Biochemist: A proline, the first of three in a row, sits in the site on our target, ADP-ribosylation/crystallin J1 from Streptomycetaceae. The target sequence, possibly a single domain, is: MNPIVRIVEGRVLLPTGAWEVLPDVHRDIRGHDFYPPFPDLAGIPALGSTASVPPPARTLHIHYSIPAEQFDWYVAELDPATGQAFGWLRAGGPYGEWGDFILGELEAFVRTADGRHRGQPEAPQLIQRDTSFKAAPAALCLPAPTI

The 73-residue minibinder starts as: MGKLEEILRNPNKIYQISYDGYLYVIFKRDGKYRVLTFDLDDPDYDYTLYVLDEDELLEFVKENIKRVWEESR

In silico complex, binder last:
Amino acid sequence: MNPIVRIVEGRVLLPTGAWEVLPDVHRDIRGHDFYPPFPDLAGIPALGSTASVPPPARTLHIHYSIPAEQFDWYVAELDPATGQAFGWLRAGGPYGEWGDFILGELEAFVRTADGRHRGQPEAPQLIQRDTSFKAAPAALCLPAPTI
Amino acid sequence: MGKLEEILRNPNKIYQISYDGYLYVIFKRDGKYRVLTFDLDDPDYDYTLYVLDEDELLEFVKENIKRVWEESR
Repeated sequence: MNPIVRIVEGRVLLPTGAWEVLPDVHRDIRGHDFYPPFPDLAGIPALGSTASVPPPARTLHIHYSIPAEQFDWYVAELDPATGQAFGWLRAGGPYGEWGDFILGELEAFVRTADGRHRGQPEAPQLIQRDTSFKAAPAALCLPAPTI
Repeated sequence: MGKLEEILRNPNKIYQISYDGYLYVIFKRDGKYRVLTFDLDDPDYDYTLYVLDEDELLEFVKENIKRVWEESR
């Protein structure tokens, strides 16, 4: 039984505010729930609500990554109507930026390894939720970036 | 009920308090209070981190965040 499904009456409340079932399409391969428990989702500020906060002082609530890669998404704000998030992200390099992304697109992301090991089975690369991540100010949890 | 009492009772939350040109971010982690201070007029985002026990937090609030201290009296 999926623990997140039990906590949310068998489903996760979407950031859109609708009671829709996100498929969590890779749950079995990922080995953990892509979305955190509902109380954690419900505590994430709305889009635009941290605009006046110095970026290093913004609370980051969720960390997604492709392990051993420089692909990271940290969620600061969430729009329940669209599933759109605002936070800090980097995509394949040491430098990140504040920007928008959609949690459902991260959930569905699949990248096949580049084929360097021809003739061998290759595990797909999936975006993982950092299940040990605790909400913290960006200054204390973002990787050591060049600003 | 004052903000200081709230912080002491619910230290797992992260608090943001603006006072006298500074933003203070306060939360408890690993048995100690973390206080980040940001000068709101500083565009470089420099900050100072304090790691405080409860008595040190009370003194920090008394010296630096007087509105919150006065609410707790």

Structural biologist: That proline is P54. The site spans two largely nonpolar stretches of the target, V53 to T59 and K134 to L140, which the binder meets with its strands and loops. Every structure and outcome here is a computer prediction, with nothing measured.

Biochemist: Call the best design so far the baseline. True or false: the binder mutation Q16L leaves binding about equal?

Structural biologist: False; predicted binding is far worse. Q16, on the first strand, hydrogen-bonds to the backbone of target A57. Leucine cannot make that bond, which may be why the candidate finds no reliable placement.

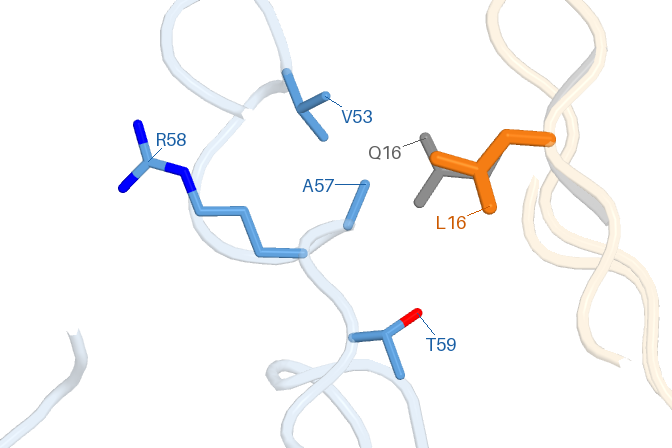
Q16L overlaid on the baseline pose near V53, A57, R58 and T59, with the old side chain gray, the new one orange and target residues blue. These views use one predicted model apiece and draw its polar contacts as dashes; a bond that most other predictions lack is treated as absent in the text.

Biochemist: Is binding impaired by F27L?

Structural biologist: No, it is predicted to be preserved, and the baseline stays. Either side chain at this second-strand position rests against target P137 and L140, and binder V25 now reaches P137 too. An aromatic ring seems dispensable here.

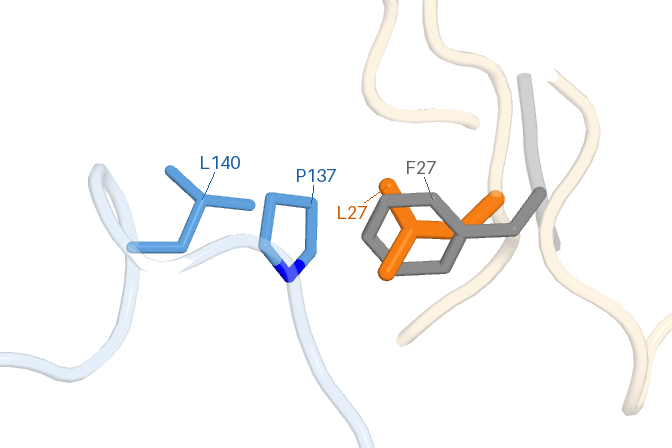
F27L beside target P137 and L140.

Biochemist: Would binding be better or worse after Y47L?

Structural biologist: Much worse, by prediction. Y47 on the fourth strand lies against target A139, whereas leucine only grazes it. Alanine protrudes so little that the binder probably has to supply the reach.

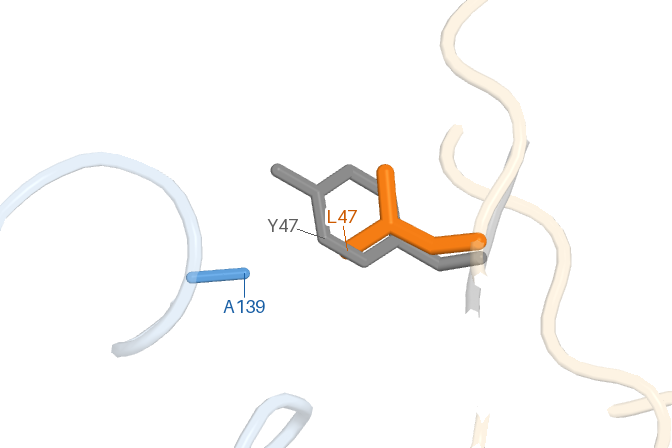
Y47L beside target A139.

Biochemist: What is the effect of L23F with R73Q?

Structural biologist: Positive, in the model, so this becomes the baseline. On the second strand, L23 touches only target P54, while phenylalanine covers V53, P54 and A57. Binder V25 also gains A57 and P137. Terminal residue 73 has no lasting contact either way, so the broad ring is the likelier cause, though the mutations are not separated.

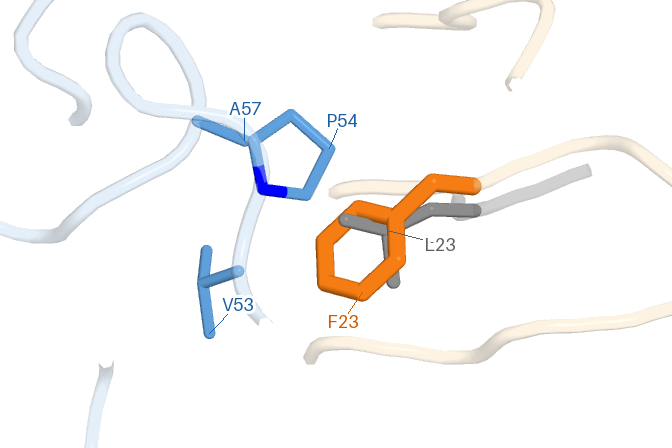
L23F with target V53, P54 and A57.

Biochemist: How does V25A compare with that baseline in affinity?

Structural biologist: It is expected to fall far short. V25, on the second strand, bridges the two target stretches through A57 and P137. With alanine, no dependable complex emerges, perhaps because the lost methyl groups leave a central gap.

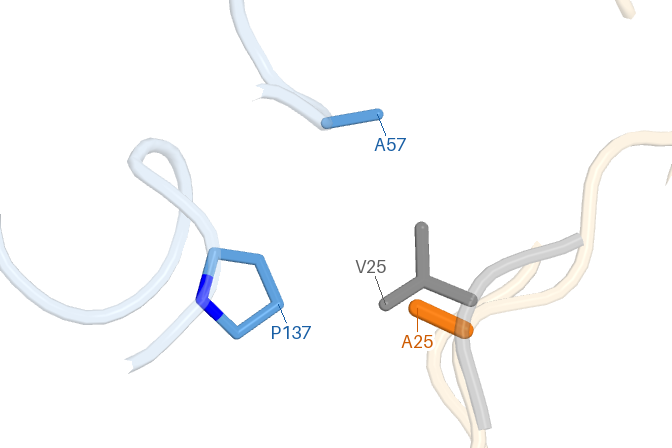
V25A with target A57 and P137.

Biochemist: Choose a label for F38V: beneficial, detrimental or neutral.

Structural biologist: Beneficial, as computed, and it is carried forward. F38 on the third strand contacts target P56 and A57, whereas valine meets P54. Binder L36 trades L140 for A57 and A139, and Y47 gains P56. Removing bulk seems to let the neighbors settle more closely against the target.

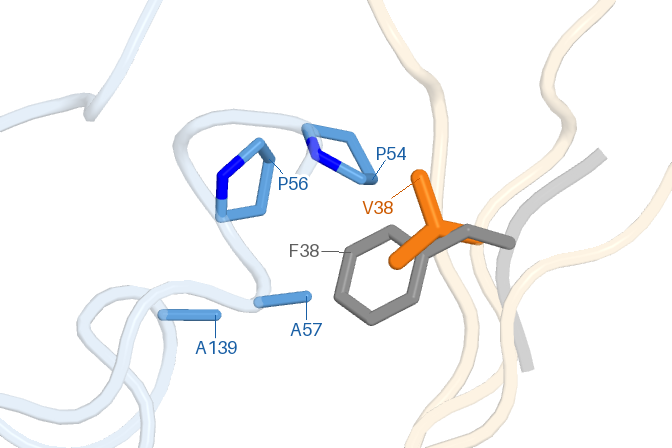
F38V among target P54, P56, A57 and A139.

Biochemist: True or false: a candidate with F23V, L36I and Y47V binds about as well as the new baseline?

Structural biologist: False; it is modelled as far weaker. V23 keeps only target P54. I36, on the third strand, retains P137 but exchanges A57 and A139 for L140, while V47 still touches P56 and A139. Binder Q16 brushes V53 and loses its hydrogen bond to A57. The grip around A57 appears to loosen, but no single mutation can be blamed.

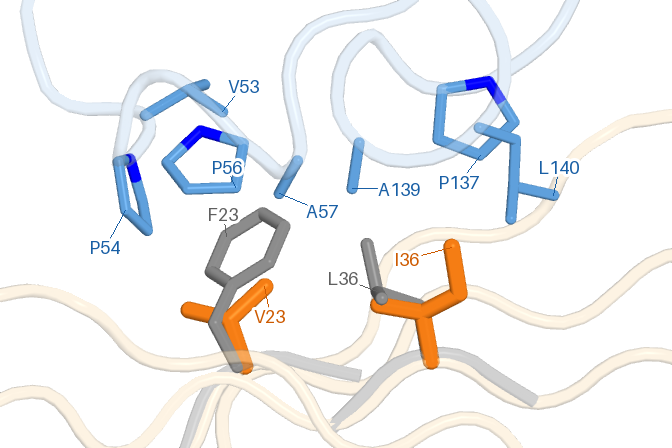
L36I and F23V with target V53, P54, P56, A57, P137, A139 and L140.

Biochemist: Do F23L and V38I together impair binding?

Structural biologist: Yes, severely, according to the prediction. L23 gives up target V53 and A57. Isoleucine at 38 adds P56 and A57 to its P54 contact, yet binder V25 loses P137 and L36 loses A57. One side chain touching more need not improve the whole fit.

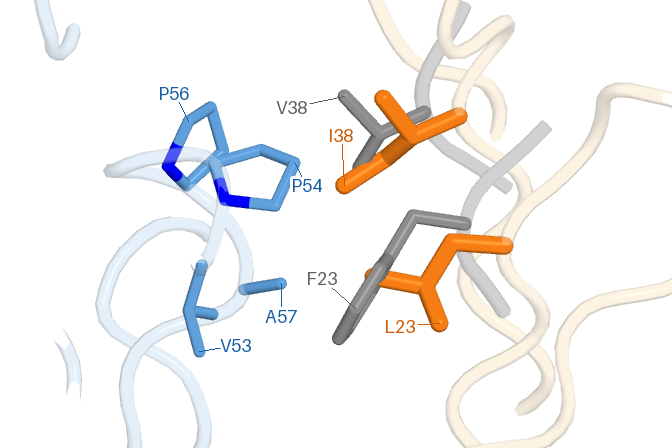
V38I and F23L with target V53, P54, P56 and A57.

Biochemist: Better or worse after L36H, L40M and L49M?

Structural biologist: Far worse, the model suggests, with no trustworthy binding arrangement. In the baseline, L36 contacts target A57, P137 and A139, loop residue L40 touches P54, and fourth-strand L49 meets L140. Polar histidine may suit that nonpolar patch poorly, though the methionines could also contribute.

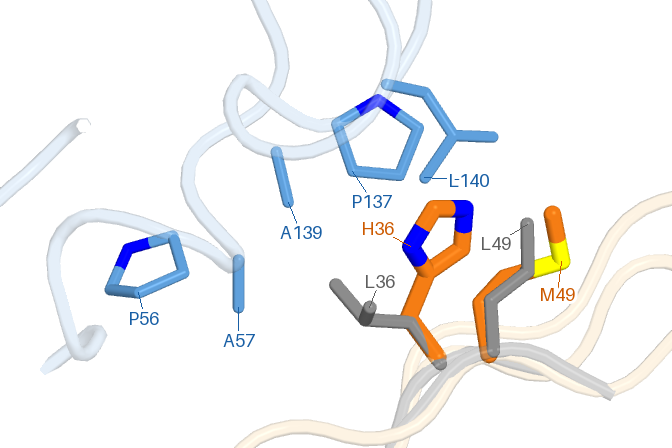
L36H and L49M overlaid on the baseline pose near target P56, A57, P137, A139 and L140.

Biochemist: What is the effect of F23M?

Structural biologist: Negative, as predicted. Methionine holds target P54 but misses V53 and A57, and binder L36 also slips off A57. A flexible nonpolar chain apparently cannot replace the ring's flat surface.

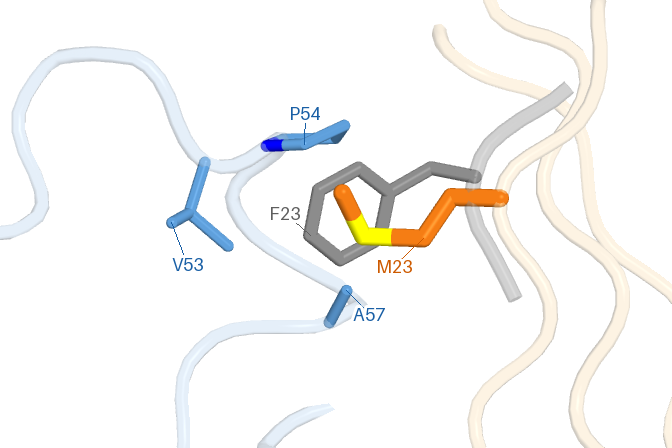
F23M with target V53, P54 and A57.

Biochemist: How does F23M combined with F27R and L40W compare with the baseline?

Structural biologist: Its computed affinity falls far short, and its position on the target is uncertain. Besides losing the ring at 23, it puts a charge where F27 meets nonpolar P137 and L140, and a bulky indole where L40 meets P54. Either could deepen the loss seen with F23M alone.

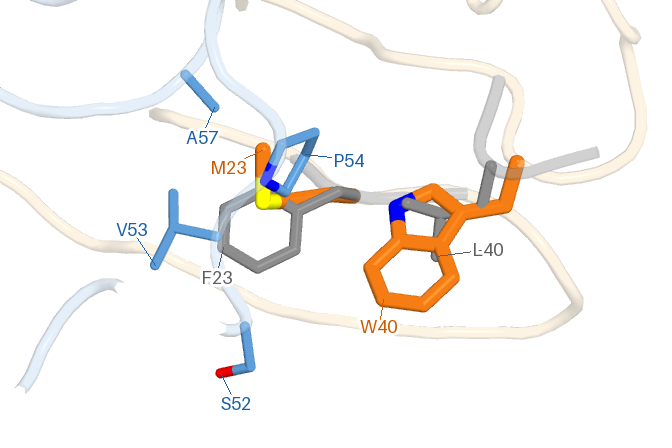
F23M and L40W overlaid on the baseline pose near target S52, V53, P54 and A57.

Biochemist: Is F23L on its own beneficial, detrimental or neutral?

Structural biologist: Detrimental, in the prediction. Coverage shrinks from target V53, P54 and A57 to P54 alone, supporting the ring's role in the earlier gain. The drop is milder than with V38I included, so isoleucine at 38 probably carries its own cost.

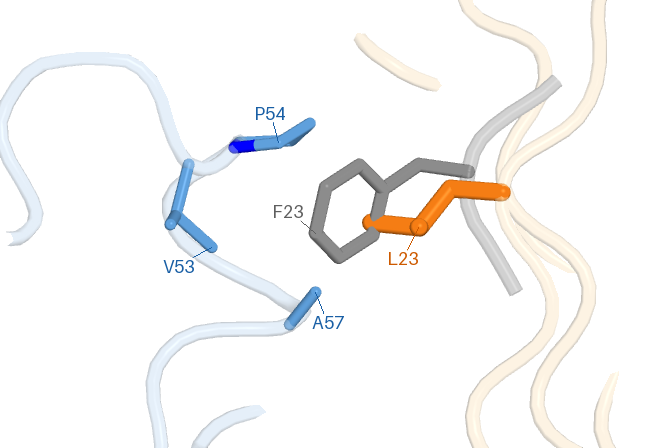
F23L with target V53, P54 and A57.

Biochemist: True or false: R29F and the baseline bind about equally?

Structural biologist: False; the candidate is expected to bind worse. R29, on the second strand, lies along target K134 and hydrogen-bonds to the backbone of A135. Phenylalanine has no donor for that bond and makes no persistent contact, so arginine's reach and polar tip probably both count.

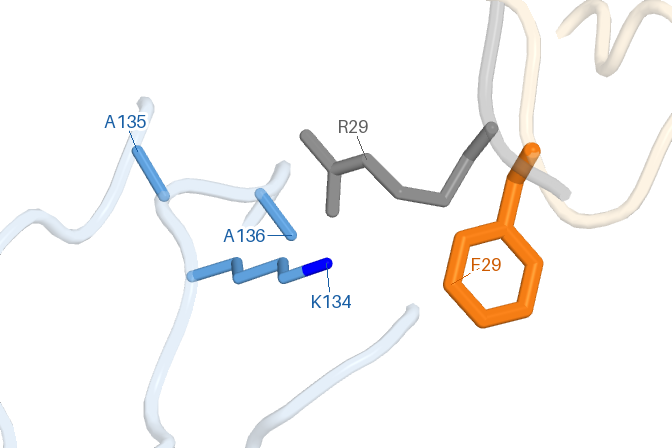
R29F near target K134, A135 and A136.

Biochemist: Does L36Y impair binding?

Structural biologist: Yes, the predicted loss is large, and no convincing complex forms. Leucine fits among target A57, P137 and A139, a spot that may be too cramped for tyrosine and too nonpolar for its hydroxyl.

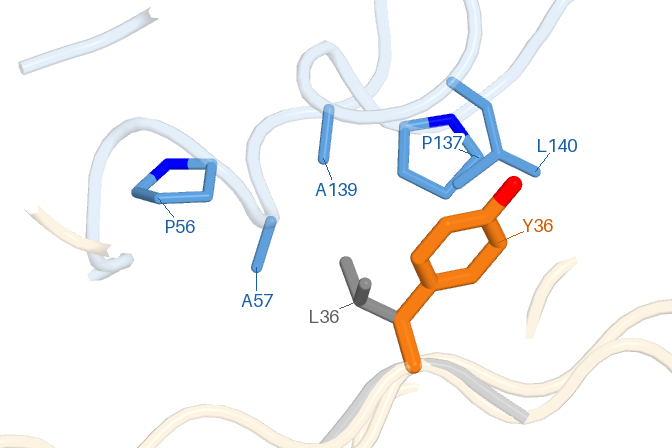
L36Y overlaid on the baseline pose near target P56, A57, P137, A139 and L140.

Biochemist: Would R29F with L40F bind better or worse?

Structural biologist: Much worse, as modelled, without a credible docking position. The hydrogen bond to target A135 is impossible, and a ring replaces the leucine against P54. R29F alone costs less, which suggests that phenylalanine fits poorly at 40, at least in this pairing.

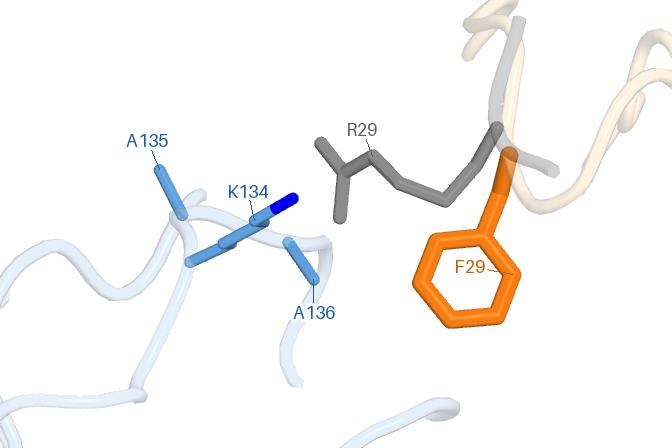
R29F overlaid on the baseline pose near target K134, A135 and A136.

Biochemist: What do Q16N, F27V and L49K do together?

Structural biologist: Negative is the prediction. The shorter N16 loses the hydrogen bond to target A57, and V27 no longer reaches P137 or L140. K49 keeps L140 and adds a hydrogen bond to the backbone of A139, while binder I14 gains T59. Those additions seem insufficient to offset the losses.

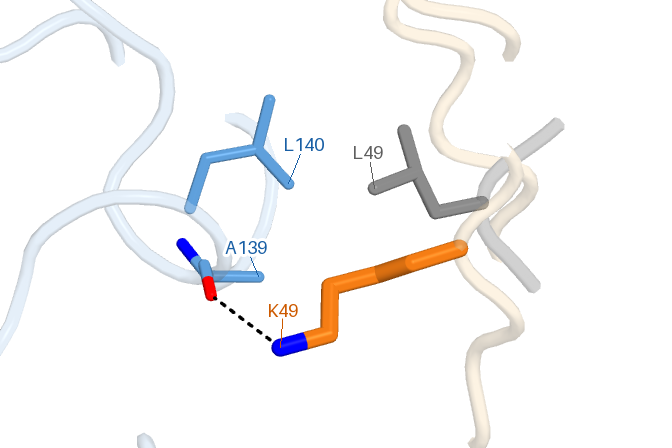
L49K with target A139 and L140.

Biochemist: How does a candidate with F23D, R29K and L49M compare with the baseline?

Structural biologist: It falls far below in predicted affinity, and cannot be placed with confidence. Aspartate brings charge to the ring's nonpolar patch at target V53, P54 and A57, a plausible culprit. Lysine may also miss arginine's bond to A135, and methionine may sit differently against L140, but their shares are unknown.

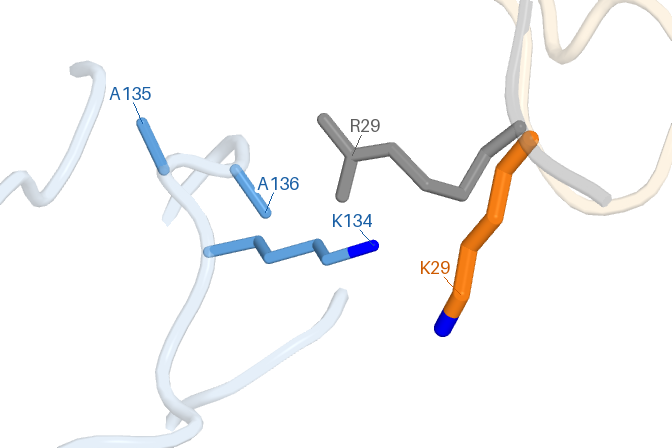
R29K overlaid on the baseline pose near target K134, A135 and A136.

Biochemist: Which label fits M1P, Y33F and L49I: beneficial, detrimental or neutral?

Structural biologist: Beneficial, the model says, so all three are kept. Neither terminal residue 1 nor third-strand residue 33 holds a stable target contact, before or after. I49 meets target L140 as leucine does, and binder R34 now joins it there. Isoleucine generally suits strands, but the contacts do not show which mutation helps.

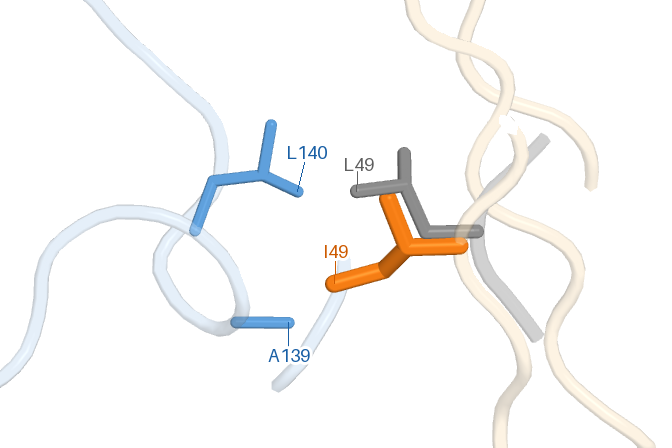
L49I with target A139 and L140.

Biochemist: Which design comes out best overall?

Structural biologist: That one, carrying M1P, L23F, Y33F, F38V, L49I and R73Q. It is predicted to bind far better than the start, with a confidently modelled interface. Its sequence is: PGKLEEILRNPNKIYQISYDGYFYVIFKRDGKFRVLTVDLDDPDYDYTIYVLDEDELLEFVKENIKRVWEESQ

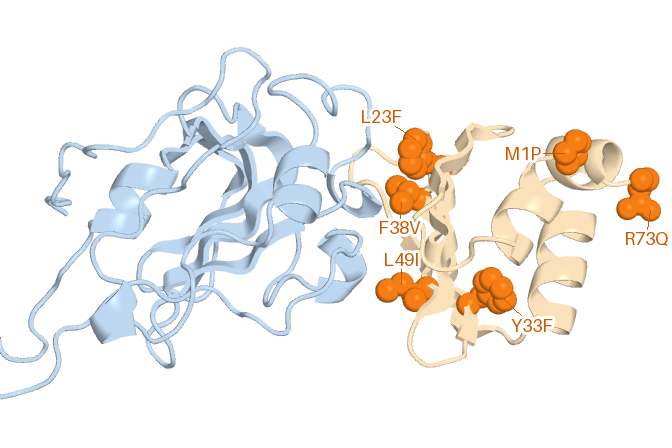
The whole final complex, with the target pale blue, the binder pale orange and side chains that differ from the start as orange spheres.

Biochemist: So what does this target want from a binder?

Structural biologist: The predictions favor a closely fitted nonpolar face, anchored by hydrogen bonds from binder Q16 and R29 to the target backbone at A57 and A135. Phenylalanine at 23 covers V53, P54 and A57, with a small valine at 38 alongside. Binder V25 and L36 bridge A57 and P137, and Y47 reaches P56 and A139. Position 27 needs enough nonpolar length for P137 and L140, which phenylalanine or leucine supplies. Around these, binder L40 and Y45 rest on the proline run, I14 on A135, and I49 and R34 on L140.

The predictions argue against removing either hydrogen bond, shrinking 23, 25 or 47, or crowding 36 and 38. Rings at 40 and charges at 23 or 27 also look unfavorable, although that evidence comes only from combined mutations.